# Fitting an antibody to the acidic helix and neighbouring loops of a DUF1059 protein

How does a binder grip a surface where oily side chains, charges and exposed backbone lie side by side? This site on a bacterial DUF1059 domain-containing protein poses that problem: covering its hydrophobic groups risks taking water away from polar neighbours, which then need new partners.

Target: MARQYIDCREFPSDSRCTVAISADSQEELMEAAVQHAVAVHGAKDTLEFREEVRRSMHAGTPPLKVA

Starting antibody Fv: VH: EVQLQQSGTVLARPGASVKMSCKASGYGSTDFFAHWVKQRPGQGLEWIGTIYVYTGETSYNQKFKGKAKLTAVTSASTAYMEVSSLTNEDSAVYYCTRRVPFGLIGFAYWGQGTSVTVSS VL: DVLMTQTPLSLPVSLGDQASISCRSSQSLVNSYGFNYLEWYLQKPGQSPKLLIYKASNRFSGVPDRFSGSGSGTDFTLKISRVEAEDLGVYYCFQDADGYTFGGGTKLEIK

A model of the two together, with the target as the first chain:
Amino acid sequence: MARQYIDCREFPSDSRCTVAISADSQEELMEAAVQHAVAVHGAKDTLEFREEVRRSMHAGTPPLKVA
Amino acid sequence: EVQLQQSGTVLARPGASVKMSCKASGYGSTDFFAHWVKQRPGQGLEWIGTIYVYTGETSYNQKFKGKAKLTAVTSASTAYMEVSSLTNEDSAVYYCTRRVPFGLIGFAYWGQGTSVTVSS
Amino acid sequence: DVLMTQTPLSLPVSLGDQASISCRSSQSLVNSYGFNYLEWYLQKPGQSPKLLIYKASNRFSGVPDRFSGSGSGTDFTLKISRVEAEDLGVYYCFQDADGYTFGGGTKLEIK
Repeated sequence: MARQYIDCREFPSDSRCTVAISADSQEELMEAAVQHAVAVHGAKDTLEFREEVRRSMHAGTPPLKVA
Repeated sequence: EVQLQQSGTVLARPGASVKMSCKASGYGSTDFFAHWVKQRPGQGLEWIGTIYVYTGETSYNQKFKGKAKLTAVTSASTAYMEVSSLTNEDSAVYYCTRRVPFGLIGFAYWGQGTSVTVSS
Repeated sequence: DVLMTQTPLSLPVSLGDQASISCRSSQSLVNSYGFNYLEWYLQKPGQSPKLLIYKASNRFSGVPDRFSGSGSGTDFTLKISRVEAEDLGVYYCFQDADGYTFGGGTKLEIK
């Protein structure tokens, strides 16, 4: 079991989103991240988008500040 | 920084095929979607298709199925497009391009284009 | 297929003028969350296209604030408040709500 996270602070955004999402499974993390991106950022739930989300997953816990 | 470098100008005869390349550098150079766009002289832009360089999975504009074939070599960070059975209508500049980020913003990174001229 | 129609095809201007370019889609480009999947690109002579506006109204990084996009659904407008020589070229709208379609282009040129 490897905990992973996605962190909106790493991405350029016109909304200045500071959300970070963590989960113990990639499947849970993917679904949460996709739902957030669709509703908040206007993402389309496509294969292209999901592969980019997968690429952006990090092991561990989101840092307190973005480097 | 993200850059896309395309192969050079091609002069070809009708009925032949041409294979052109798009080499990526910068972050995500082995796991991105390369999109291809056609522009005939003095005309507008047409989306051809896309390939995920990491897996080789493709999606095509139906108009270009059978005409264009997209492939990739992940370790070389390079996408390829082969245009077959060339006619004068295939004479164009072909661009590769990449969306940023997550398709949320748009095609921000473009190659310089590959000019293909088909003549008898 | 989503058809994208731009008007005018050619737009002669004097430097310093305001310019307005229209794009209409055959289908709505807005989703239930209010996002419009409409982009604007500029292609200067001899260059690759450059992204100006995404999601109908958001300027891409480095794009001057004299460029603004507006509209929703099927009718969209790009405005340039004070045209400069570097703004000359062909403008394309683009949709990715359903497939990928560019408009036919609008050439911005000097009177």

Every structure and effect on binding described here comes from prediction rather than from the bench. H: and L: mark the antibody's heavy and light chains, each numbered sequentially, and unprefixed residues belong to the target. Each variant is built on and compared with the baseline, the best design so far.

At the start, the heavy chain lies mainly along the target helix carrying Glu48, Glu51, Glu52 and Arg55. The light chain covers the turn from Val38 to Lys44.

## CDR-H3 and the CDR-L1 aromatics

H:V100D, in CDR-H3, is predicted to leave binding about the same. Neither valine nor aspartate holds a steady contact with the target. Elsewhere, H:Asp31 gains a backbone hydrogen bond to Arg55 while H:Phe102 loses one to Glu52, perhaps an even trade. The baseline stays.

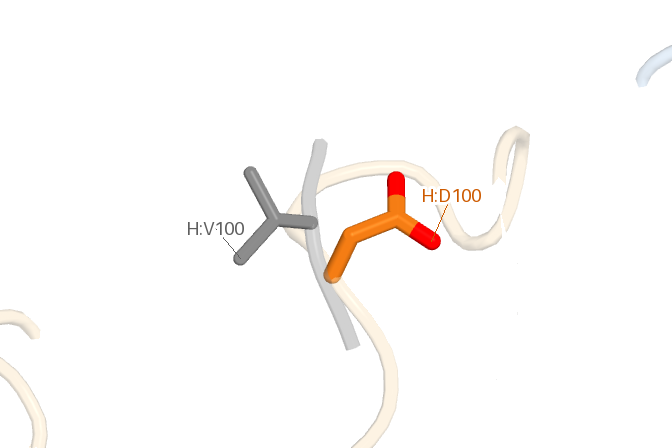
H:V100D has no target residue near enough to draw; close-ups show old side chains in gray, new ones in orange and target residues in blue. Only one of the repeated predictions is pictured each time, with dashes for its possible hydrogen bonds; the description keeps to bonds found in a majority of the models.

L:F35I, in CDR-L1, is predicted to diminish binding sharply. The phenylalanine lies against Val40, His41 and Gly42, and with isoleucine the antibody has no reliable placement. Glycine leaves the backbone exposed, and a flat ring probably covers it better than a branched chain can.

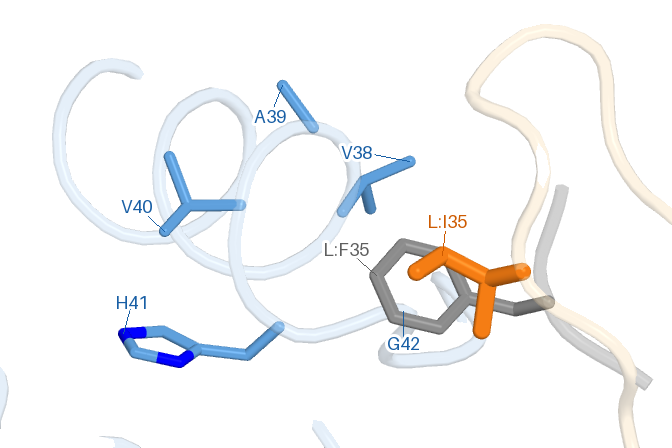
L:F35I beside Val40, His41 and Gly42.

A variant combining H:F33K, H:F102W, L:Y33V and L:Y54N is predicted to bind far worse. In the baseline, H:Phe33 rests on Glu48, H:Phe102 on Phe11, Phe49, Glu52 and Val53, and L:Tyr33 on Val38 and Ala39. The framework residue L:Tyr54 only grazes Asp14. With all these rings altered, no dependable pose emerges, and no single mutation can be blamed.

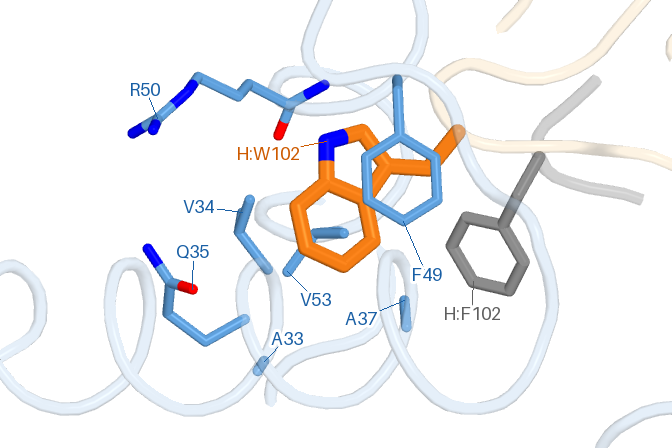
H:F102W laid onto the baseline pose, with Phe49, Arg50 and Val53 among the residues drawn.

With H:P101L, predicted binding hardly moves. The CDR-H3 proline only brushes Glu52, whereas leucine packs against Glu48 and Phe49 and hydrogen-bonds to Glu52 through its backbone. Although L:Lys55 loses touch with Gly42, the contacts do not clearly explain the lack of benefit. The mutation is set aside.

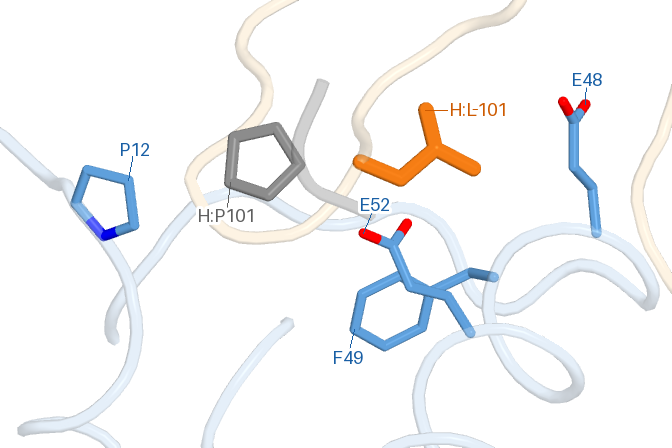
H:P101L near Pro12, Glu48, Phe49 and Glu52.

L:F35M is predicted to bind much worse. Methionine is hydrophobic and flexible, yet replacing the ring over Val40, His41 and Gly42 again leaves the pose uncertain. Together with the isoleucine result, this suggests that oiliness alone is not enough here.

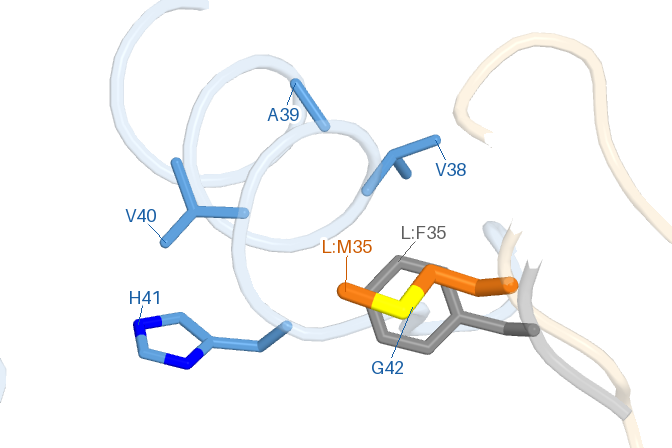
L:F35M next to Val40, His41 and Gly42.

Pairing L:Y33K with L:Y37D is predicted to diminish binding severely. Besides the L:Tyr33 contact with Val38 and Ala39, this removes L:Tyr37, which leans on Gly42 and Lys44 and hydrogen-bonds to the Gly42 backbone. No trustworthy complex results. Charged groups may be poor substitutes for these rings, though their separate effects are unknown.

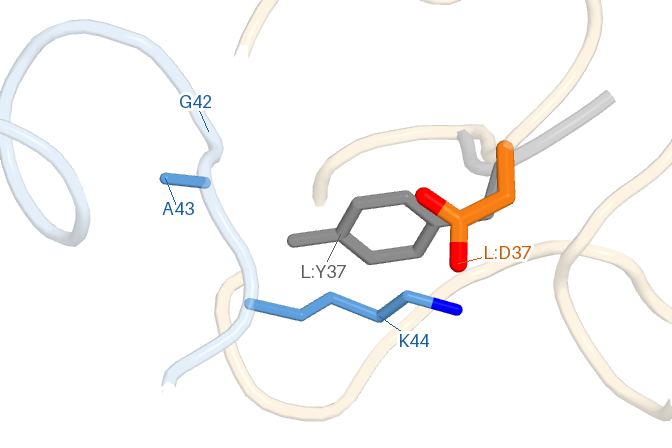
L:Y37D beside Gly42, Ala43 and Lys44.

Changing CDR-H3 with H:V100D, H:P101L, H:F102L and H:I105A is predicted to boost binding. H:Leu101 settles against Glu48, Phe49 and Glu52. H:Leu102 keeps the phenylalanine's packing on Phe11, Phe49, Glu52 and Val53, without its backbone hydrogen bond. H:Asp100 makes no steady contact, and H:Ala105 gives up a faint one with Pro12.

Nearby, H:Tyr52 gains a hydrogen bond to Glu51 and H:Asp31 a salt bridge to Arg54. The first two mutations did little individually, so the loop may fit better as a whole. All four enter the baseline.

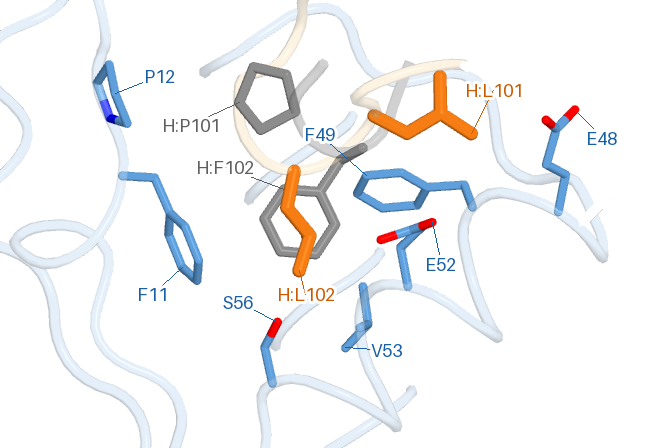
H:F102L and H:P101L with Phe11, Glu48, Phe49, Glu52 and Val53.

## CDR-H1 and the Val38–Lys44 turn

H:F33W with L:F35W is predicted to bind far worse. The CDR-H1 ring shifts from Leu47 and Glu48 to Glu48 and Glu52, while L:Trp35 retains the old packing and adds a hydrogen bond to the Ala39 backbone. However, hydrogen bonds from H:His35 to Glu48 and from H:Tyr52 to Glu51 disappear. Extra bulk at either site may disturb the fit along the helix.

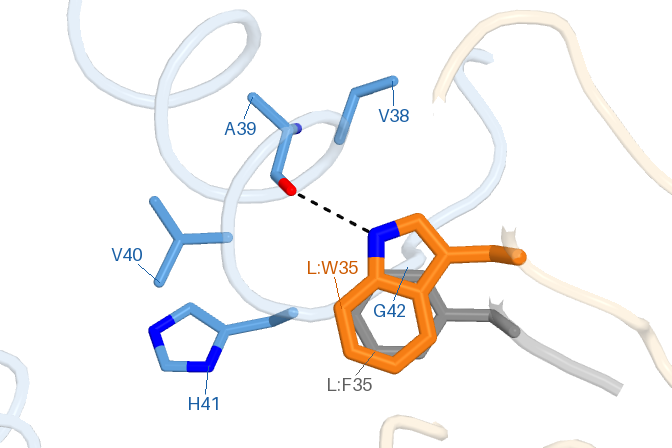
L:F35W with Ala39, Val40, His41 and Gly42.

L:D96M, in CDR-L3, is predicted to diminish binding. Methionine keeps the backbone hydrogen bond to Lys44 and adds packing there. The light chain gains other hydrogen bonds, but H:Leu102 loses Val53. That loss, or removing a negative charge near a lysine, may outweigh the additions.

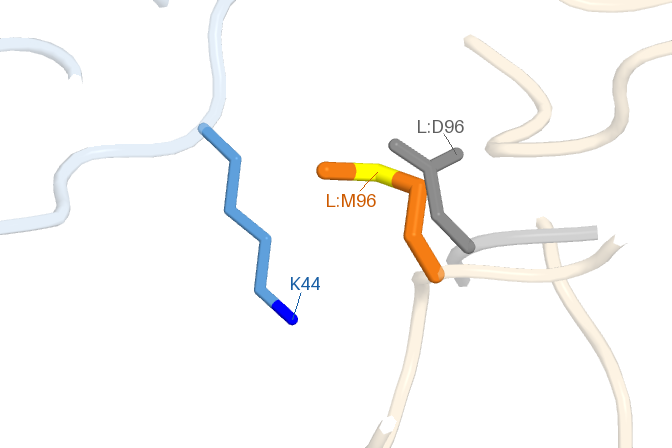
L:D96M beside Lys44.

The combination of H:L101D, H:L104E, L:Y33F and L:Y54L is predicted to bind worse, and in a different pose. H:Asp101 leaves the Phe49 patch for a salt bridge with Arg54, and H:Glu104 loses the leucine's contacts with His41, Ala43 and Phe49. L:Phe33 moves from Val38 and Ala39 to Phe11, Phe49 and Glu52, while L:Leu54 drops a light touch on Ser13 and Asp14. Acids plausibly suit the hydrophobic patch poorly, but no mutation is isolated.

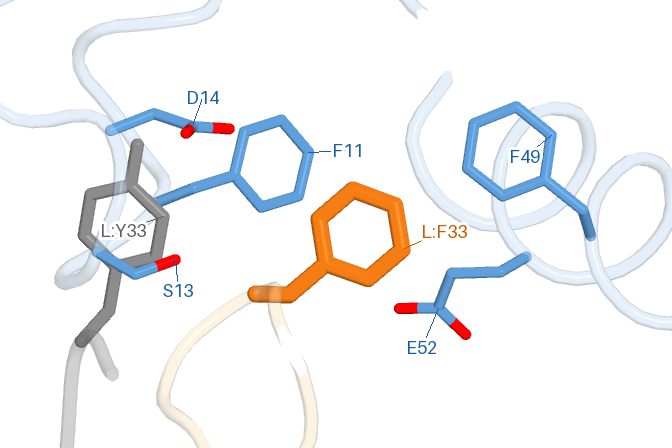
L:Y33F with Phe11, Ser13, Phe49 and Glu52, the old binder laid onto the new pose.

## The heavy chain around Glu51

H:Y52S, in CDR-H2, is predicted to boost binding. Serine keeps the hydrogen bond to Glu51 without the tyrosine's ring packing. H:Phe33 now reaches Glu51, H:His35 packs against Glu48 and H:Glu57 against Leu47, although H:Arg98 loses a salt bridge to Glu52. The smaller side chain seems to let its neighbours approach the helix. This becomes the baseline.

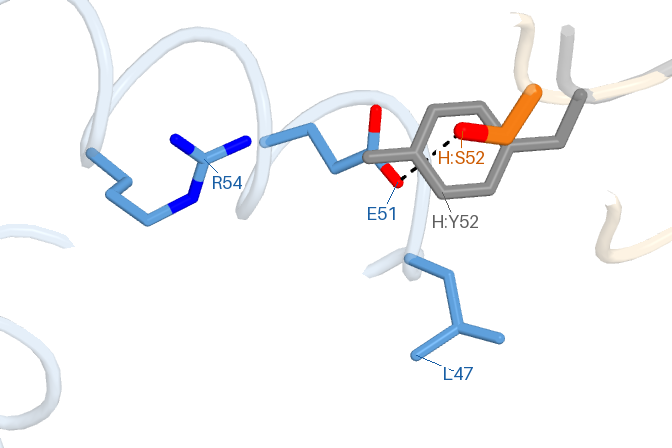
H:Y52S near Leu47, Glu51 and Arg54.

H:Y54K makes no appreciable difference to predicted binding. Like the tyrosine, this CDR-H2 lysine lies against Glu51, and it adds a salt bridge there. It also sits close to Arg54, so attraction and repulsion may cancel. The baseline is unchanged.

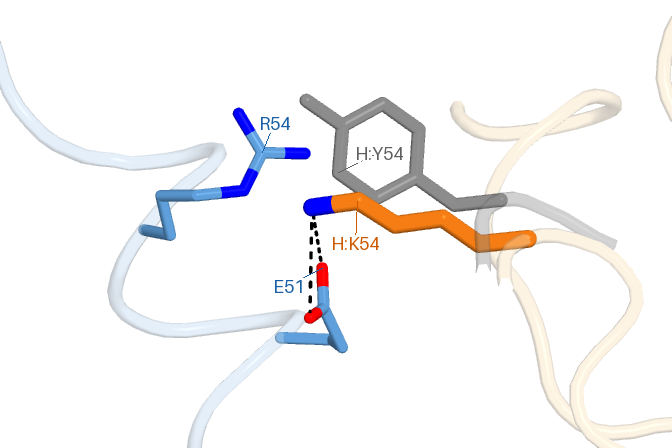
H:Y54K with Glu51 and Arg54.

Together, H:F33Y, H:Y54G, H:L102F and H:L104G are predicted to bind about as well as the baseline. H:Tyr33 preserves the packing on Leu47, Glu48 and Glu51. H:Phe102 fills the leucine's place, also reaching Ser56 and making a backbone hydrogen bond to Glu52. The glycines give up Glu51 and His41, respectively. Gains may be offsetting losses, and the set is not kept.

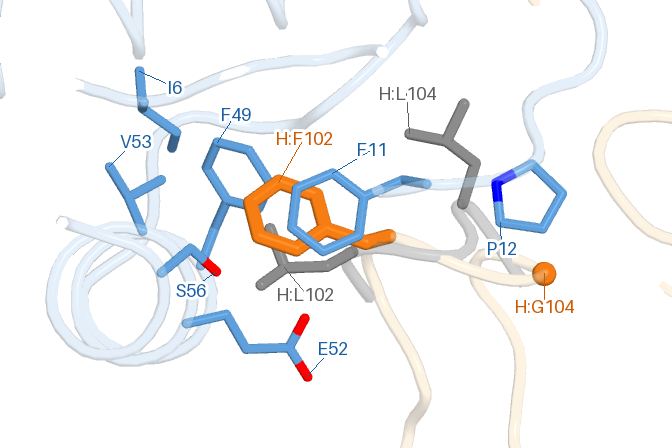
H:L102F and H:L104G with Phe11, Phe49, Glu52, Val53 and Ser56.

H:F32I, H:Y54W, H:L102T and L:Y33F are jointly predicted to diminish binding greatly. Beforehand, H:Phe32 skims Glu51, H:Tyr54 rests on it, H:Leu102 covers the Phe11–Phe49–Val53 patch and L:Tyr33 meets Val38 and Ala39. Afterwards, the antibody cannot be placed with confidence. Small, polar threonine on that patch is one suspect among several.

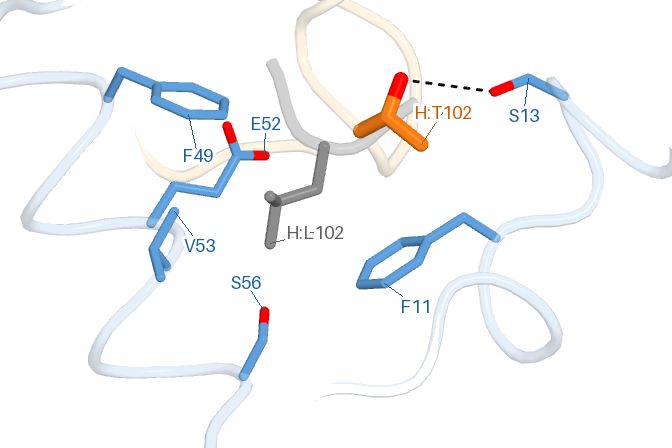
H:L102T near Phe11, Phe49, Glu52 and Val53.

H:Y54K together with H:L104G is predicted to bind better. The lysine packs against Glu51 and remains near Arg54, this time without a salt bridge. Glycine gives up the leucine's His41 contact, and L:Ala97 gains a backbone hydrogen bond to Lys44. Since lysine alone was neutral, trimming H:Leu104 appears to help in this pairing, perhaps by letting the loops settle. Both mutations join the baseline.

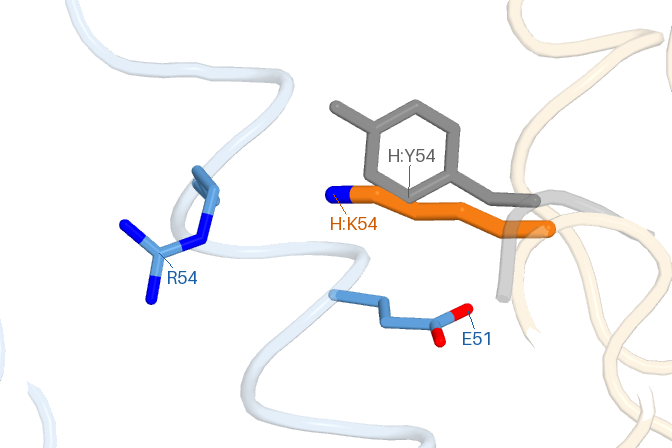
H:Y54K alongside Glu51 and Arg54.

## Arg55 and the flanking loops

A variant carrying H:D31L, H:F32W, H:S52T and L:N58D is predicted to bind far worse. H:Asp31 had held Arg55 through packing, a salt bridge and a backbone hydrogen bond, and leucine keeps none of these. H:Thr52 loses the hydrogen bond to Glu51, while H:Trp32 and L:Asp58 lose marginal contacts. H:His35 also releases Glu48. Stripping polar partners from the helix is a likely cause, though the mutations cannot be separated.

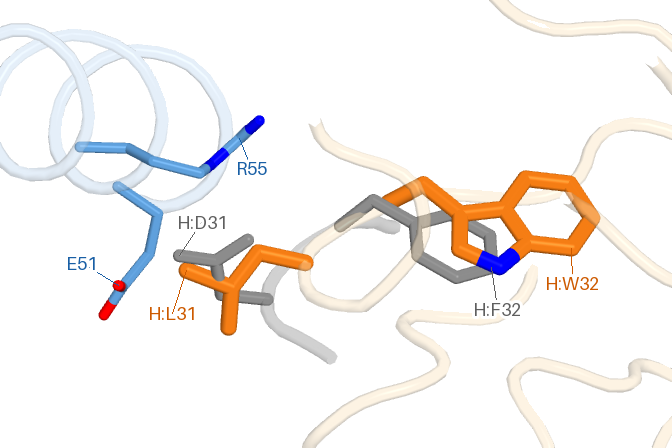
H:D31L and H:F32W near Glu51 and Arg55.

H:R98M plus L:Y100W is predicted to diminish binding. Methionine removes a positive charge near Arg55, which might seem helpful, and the CDR-L3 ring only grazes Glu48 before and after. Yet the H:Asp31 salt bridge and H:Tyr27 packing with Arg55 vanish, as does the L:Ala97 bond to Lys44. One or both original residues may support the surrounding loops.

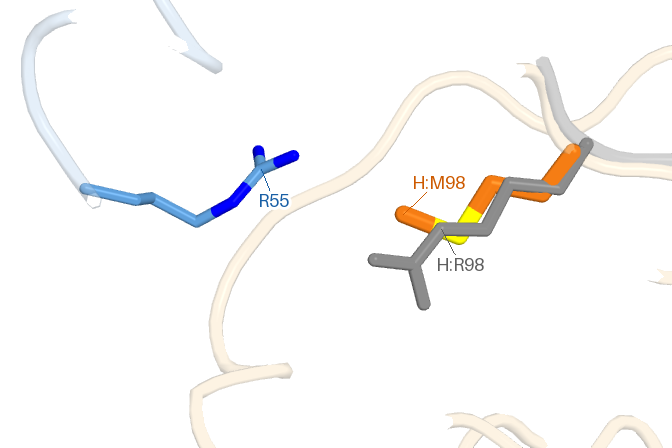
H:R98M beside Arg55.

Combining H:G103L, L:F35E, L:Y37R and L:N58H is predicted to bind much worse. H:Gly103 and L:Asn58 had only fleeting contact with Pro12 and Asp14, but the two CDR-L1 rings covered the stretch from Val40 to Lys44. No reliable pose remains, consistent with the earlier sensitivity of L:Phe35, although the other mutations may contribute.

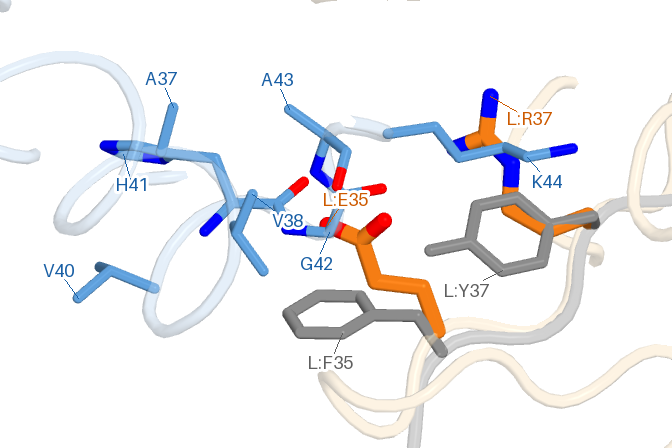
L:F35E and L:Y37R laid onto the baseline pose, with Val40, His41, Gly42 and Lys44.

## What the target wants

The best design carries H:Y52S, H:Y54K, H:V100D, H:P101L, H:F102L, H:L104G and H:I105A, with the light chain unchanged. It is predicted to bind far better than the start, with a confidently modelled interface.

Final design: VH: EVQLQQSGTVLARPGASVKMSCKASGYGSTDFFAHWVKQRPGQGLEWIGTISVKTGETSYNQKFKGKAKLTAVTSASTAYMEVSSLTNEDSAVYYCTRRDLLGGAGFAYWGQGTSVTVSS VL: DVLMTQTPLSLPVSLGDQASISCRSSQSLVNSYGFNYLEWYLQKPGQSPKLLIYKASNRFSGVPDRFSGSGSGTDFTLKISRVEAEDLGVYYCFQDADGYTFGGGTKLEIK

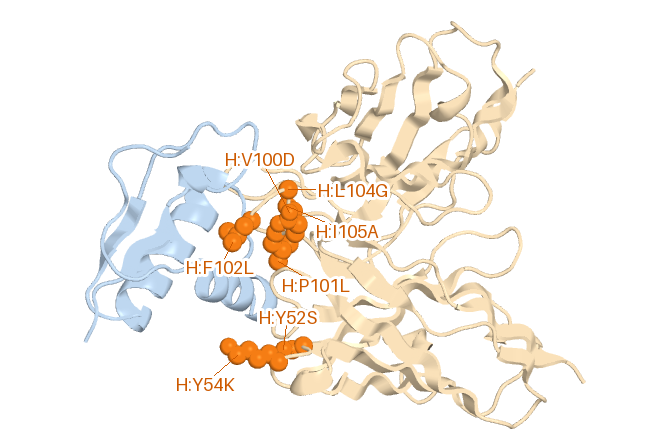
The final complex, with the target in pale blue, the binder in pale orange and side chains that differ from the start as orange spheres.

The predictions favor aromatic cover on the Val38–Lys44 turn. The clearest case is L:Phe35, where isoleucine and methionine each fare badly. L:Tyr33 and L:Tyr37 also look worth keeping, though they were changed only in combinations. For the patch around Phe11, Phe49 and Val53, the preferred residues are hydrophobic: H:Leu101 beside leucine or phenylalanine at H:102. In this setting, H:104 can shrink to glycine.

On the helix's charged face, the models favor compact polar partners, with H:Ser52 at Glu51, H:His35 at Glu48 and H:Asp31 at Arg55, alongside packing from H:Phe33 and H:Lys54. Near Lys44, aspartate suits L:96 better than methionine.

The predictions argue against replacing the CDR-L1 rings with charges, putting acids on the hydrophobic patch, or enlarging H:Phe33 and L:Phe35 together. They also caution against choosing a mutation just because it adds a contact, since this target appears to reward side chains that leave room for their neighbours to fit.